# Shaping a minibinder against Cu-Zn superoxide dismutase

The target is a eukaryotic Cu-Zn superoxide dismutase, and the binder is a 64-residue helical miniprotein.

Target sequence: MSFPIRATCSISPKGKPCGGGEEQAPGCTGVVTFVQESEDKCVITWDLKGCGKAGLHGFHIHEKADFSNGCMSAGPHWNPHGKNHGAPSDEDRHAGDMGNITVDENGESKGSLTDHLIKIFGEFTVVGRSVMVHADEDDLGKGDHSEPGTNGKTSLTTGNAGARIGCGEIILMQSKI

Starting design: QMSEAERLRKEILRFMEEVGRPWVWQWLPDLNNMKTVEELEILFKVLKEYNAEEKAKEEAKKKQ

Residues below belong to the binder unless marked as the target's. On helix 2, Q26 and W27 lie against target P76 and hydrogen-bond to the target's backbone, while D30 forms a salt bridge with target R164. Helix 3 rests I42, L43 and V46 on the patch formed by target N69 and M72, with Y50 and charged residues meeting target E63 and K64.

All structures and outcomes here are computed, not measured. Each mutant is built on the incumbent, the best design so far, and its substitutions carry forward only if it displaces that incumbent.

## Helix 2 and the target's loops

Problem: Do D30H and L43Y make the association less stable?

Solution: Yes, it is predicted to be far less stable. D30 paired with target R164 and L43 lay on target M72, but the mutant cannot be placed reliably. Lost charge pairing or added bulk could be responsible.

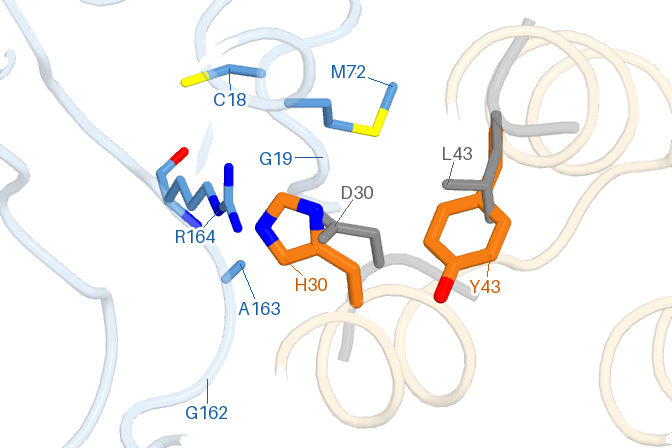
D30H and L43Y near target G19, M72 and R164, with old side chains gray, new ones orange and target residues blue. Here and below, any dashes link polar atoms that lie close in one sampled model; the text follows the consensus of the predictions, so the two can differ.

Problem: What consequence do P22Q, Q26H and L28N have for binding?

Solution: Predicted binding becomes stronger, and this mutant becomes the incumbent. P22 only grazed target T157, whereas Q22 rests on it and hydrogen-bonds to target N84 and the backbone of target L156. H26 keeps glutamine's backbone bonds to target H77 and R164 and adds one to target T157. N28 remains peripheral. The added hydrogen bonds plausibly help, though no substitution is tested alone.

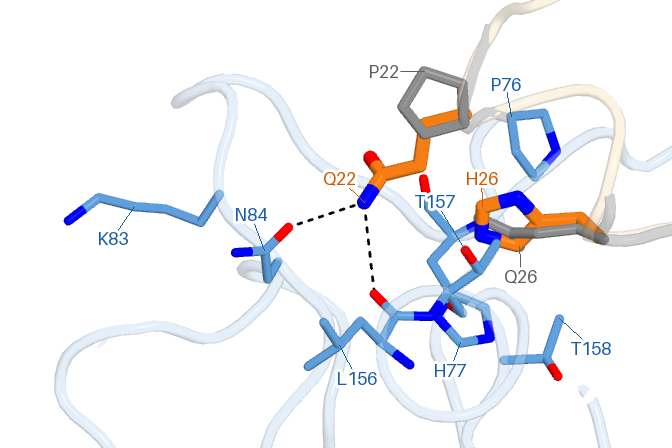
Q26H and P22Q beside target P76, H77, N84 and T157.

Problem: Good or bad for binding: P29H, L43N and E53Y?

Solution: Very bad, by prediction. The substitutions replace a proline against target G162, a leucine against target M72 and a glutamate paired with target K64. No dependable arrangement emerges, so contacts cannot identify the cause.

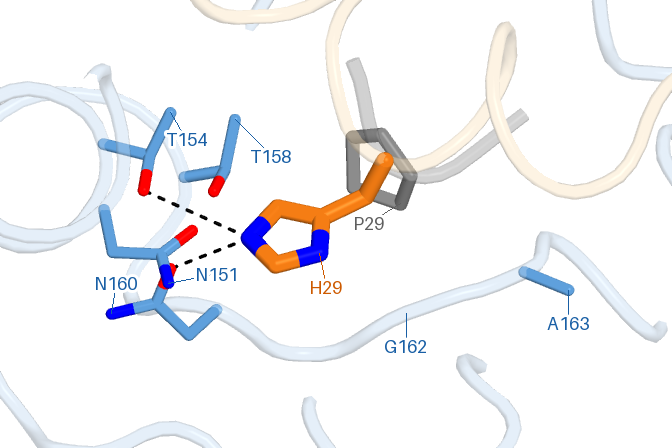
P29H near target T158, N160 and G162.

Problem: Do P29D and E39D make the association less stable?

Solution: No, the modelled association becomes more stable, and both carry forward. Proline simply leaned on target G162; aspartate also hydrogen-bonds to target T158 and the backbone of target A161 and G162. A carboxylate suits a loop with exposed backbone amides, making D29 the likelier contributor, since position 39 has no consistent contact before or after. Elsewhere, K35 gains a salt bridge with target E23, while H26 loses its bond to target T157.

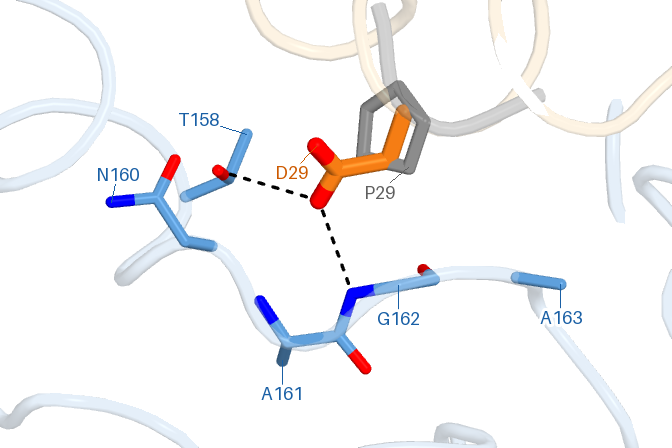
P29D beside target T158, A161 and G162.

## The patches around target H77 and M72

Problem: What consequence do H26F, V46I and K57Y have for binding?

Solution: Predicted binding becomes weaker. F26 fills histidine's site and reaches target H94, but its ring cannot hydrogen-bond to the backbone of target H77, a plausible cost. I46 keeps valine's contacts with target N69 and M72, and Y57 gives up a faint touch on target E63.

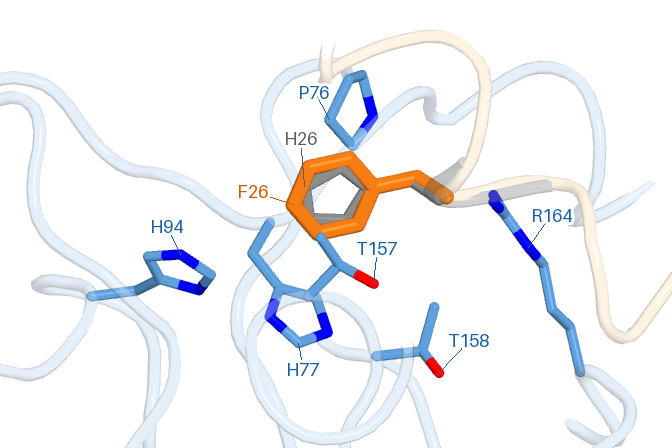
H26F among target P76, H77, H94 and T157.

Problem: Good or bad for binding: M34L and I42V?

Solution: Neither; predicted binding is about the same, so the incumbent stays. L34, in the loop after helix 2, still meets target G19 and M72, and V42 still meets target N69 and M72. These similar nonpolar side chains seem able to do the same job.

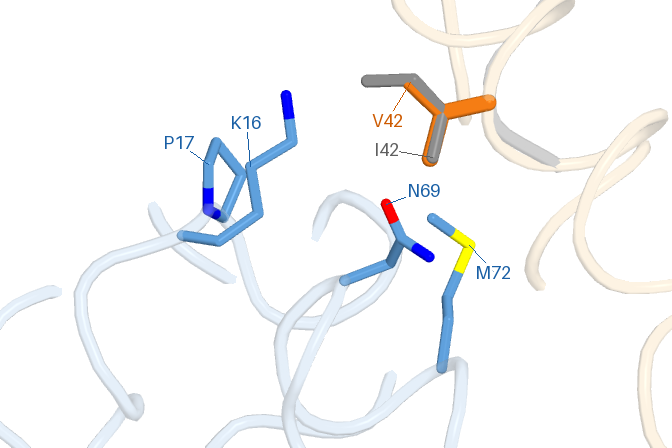
I42V near target P17, N69 and M72.

Problem: Do D29S and L43A make the association less stable?

Solution: Yes, the computed association is less stable. Serine stays against target G162 but loses all of aspartate's hydrogen bonds to that loop, probably being too short and uncharged to replace them. A43 still reaches target M72, although I42 no longer does.

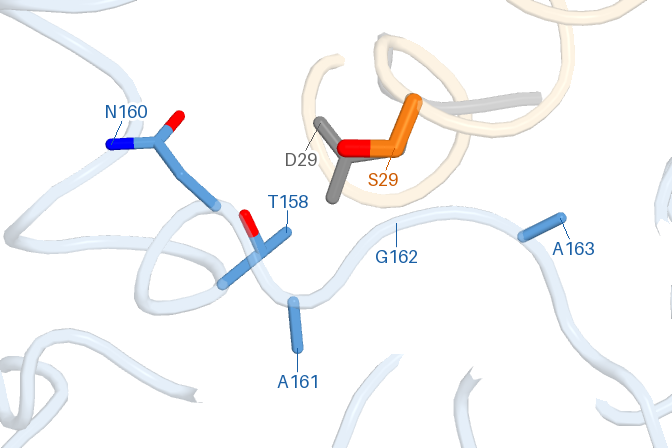
D29S beside target T158, A161 and G162.

## Helix 3 and the edges of helix 2

Problem: What consequence do F44L and K63N have for binding?

Solution: Essentially none is predicted, and neither is kept. Both helix 3 positions lack lasting target contact before and after. The K35 salt bridge with target E23 disappears without evident cost.

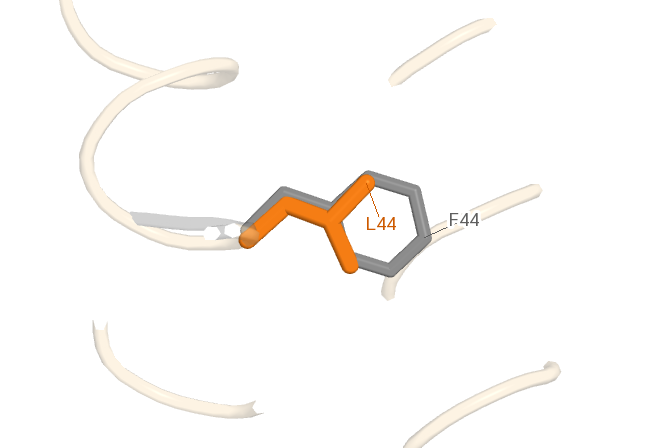
F44L, with no target residue close enough to be drawn.

Problem: Good or bad for binding: N28E and L43H?

Solution: Bad, in the prediction. N28 rested on target T154, and E28 now hydrogen-bonds to target T150 and T154. H43 stays on target M72, while I42 loses that contact and K35 loses its salt bridge. A polar ring may suit methionine poorly; in any case, extra hydrogen bonds do not guarantee a better design.

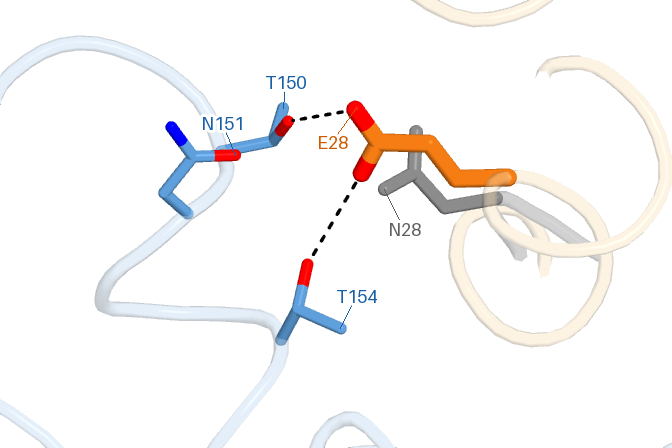
N28E near target T150, N151 and T154.

Problem: Do N33A and L43A make the association less stable?

Solution: No, it is predicted to be more stable, giving a new incumbent. N33 brushed several residues around target G19 and G20, whereas alanine sits against target G20. A43 only skims target M72, but W27 and D30 now lie against that methionine, and D30 also meets target G19. Smaller side chains may let helix 2 settle closer. L43A also appeared with D29S in a poorer mutant, so it cannot be credited independently.

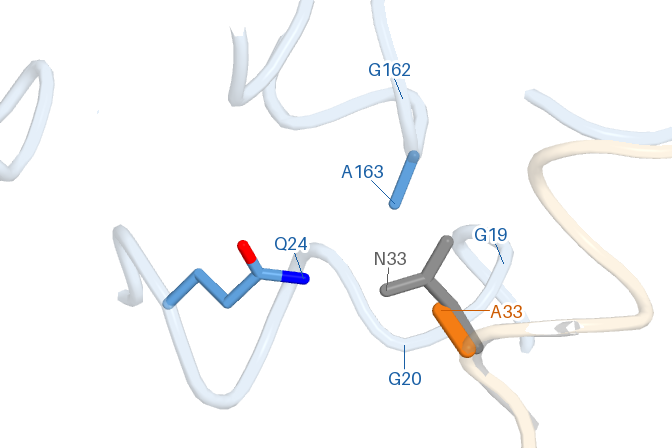
N33A facing target G19, G20 and A163.

## Position 33 and the surrounding helices

Problem: What consequence do A33L, K35S and V46A have for binding?

Solution: Predicted binding becomes much weaker. L33 leaves target G20 for target A163, and both D30 and M34 lose touch with target G19, suggesting that leucine props the binder away. S35 gives up the salt bridge with target E23, while A46 retains valine's partners.

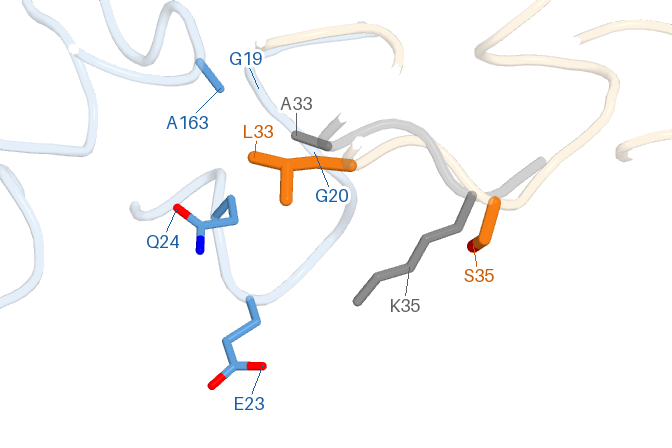
A33L and K35S near target G20, E23 and A163.

Problem: Good or bad for binding: Q22L, K35R and I42Q?

Solution: Bad, as modelled. L22 trades the hydrogen bond to target N84 for contact with target K153. R35, though still positive, does not hold target E23. Q42 hydrogen-bonds to target N69 but drops isoleucine's contact with target P17. D29 also loses its bond to target T158, so several losses could contribute.

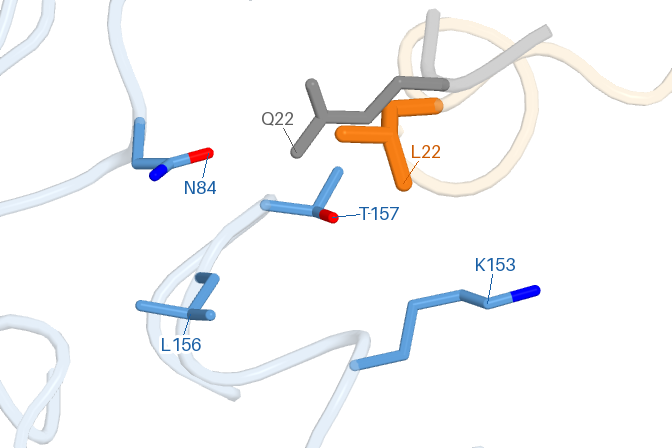
Q22L near target N84, K153 and T157.

Problem: Do H26L, N28L and A33T make the association less stable?

Solution: Yes, far less stable by prediction. L26 occupies histidine's site without bonding to target H77. L28 adds contact with target T150, while T33 only grazes the glycines where alanine sat. D30 and M34 again lose target G19, consistent with crowding at position 33.

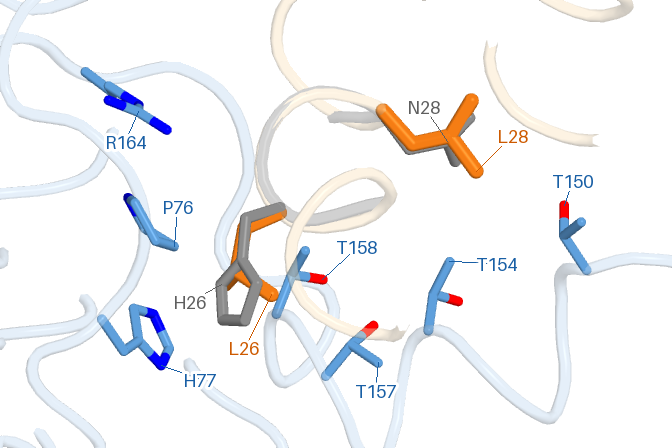
H26L and N28L near target H77, T150 and T154.

Problem: What consequence do H26M and D39W have for binding?

Solution: Binding is expected to weaken. Methionine, like phenylalanine and leucine, keeps contact with target P76 but lacks the bond to target H77. In this incumbent, D39 pairs with target K16 despite lying near the like-charged target E22. W39 spreads across target P17, G20 and E22 but forfeits that salt bridge. Added nonpolar surface apparently fails to repay the lost polar interactions.

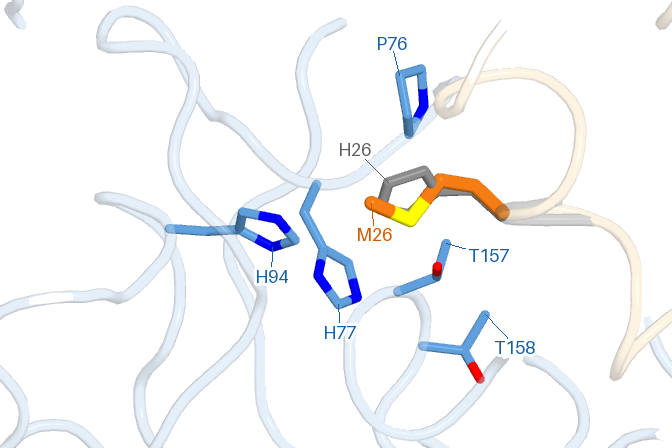
H26M among target P76, H77 and T157.

Problem: Good or bad for binding: A33R and I42F?

Solution: Very bad, according to the prediction. R33 leaves target G20 and gains a salt bridge with target D136, but D30 loses target G19. F42 keeps target N69, while both it and D39 lose target P17. The bulkier pair probably disturbs the close fit.

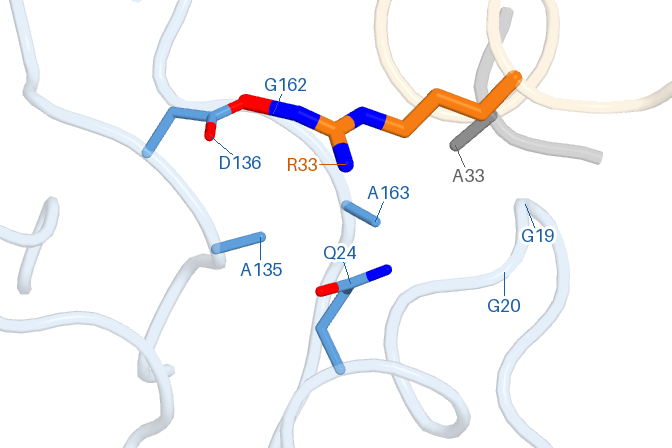
A33R near target G19, G20 and D136.

## The tryptophans of helix 2

Problem: Do W25T and W27N make the association less stable?

Solution: Yes, the modelled association is far less stable, and the binder shifts. W25 lay on target T150, whereas T25 only brushes target T158. W27 covered target M72, G75 and P76 and bonded to the methionine's backbone; N27 instead bonds to target N151 and N160. H26 loses target P76 and H77. The large rings, probably W27 especially, appear to hold the helix in position.

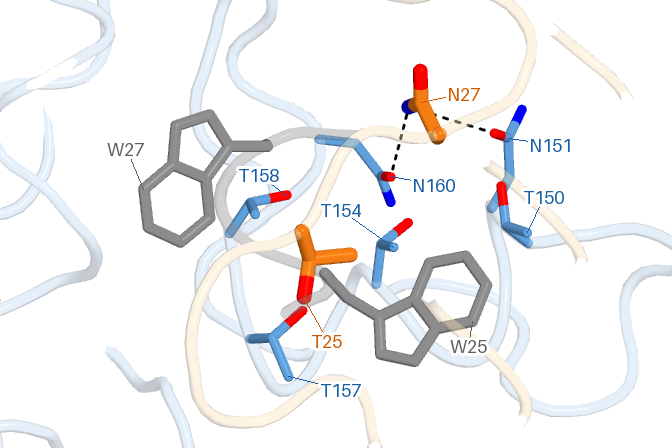
W27N and W25T near target T150, N151 and N160, with the old binder laid onto the new pose.

## What the target favors

The best design is the incumbent carrying P22Q, Q26H, L28N, P29D, N33A, E39D and L43A, and its predicted binding is far better than the start's.

Final design: QMSEAERLRKEILRFMEEVGRQWVWHWNDDLNAMKTVEDLEIAFKVLKEYNAEEKAKEEAKKKQ

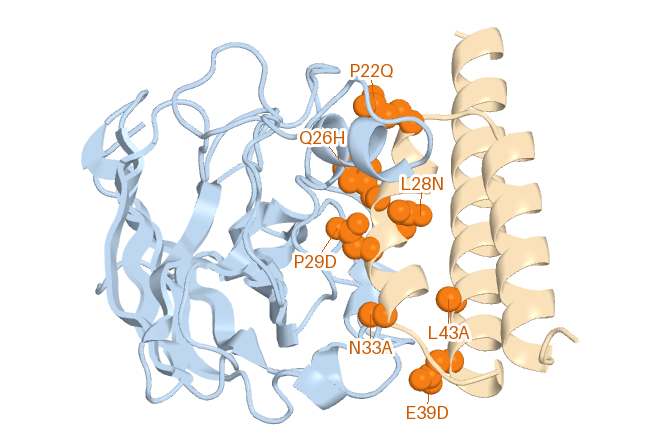
The final complex, with the target pale blue, the binder pale orange and side chains that differ from the start as orange spheres.

Because substitutions came in groups, individual preferences remain inferences. The predictions favor an interface centered on helix 2: tryptophan at 27 over target M72, G75 and P76, a hydrogen-bonding side chain such as histidine at 26 for the backbone of target H77, and aspartates at 29 and 30 for the target's T158–G162 loop and R164. Q22 reaching target N84, W25 on target T150 and D39 pairing with target K16 add support.

They also favor a small residue at 33, against the target's glycines, and modest nonpolar side chains at 34, 42, 43 and 46, around target P17, N69 and M72. They weigh against bulk at 33, nonpolar replacements at 26, shrinking both tryptophans, and new polar contacts gained at the expense of a close fit.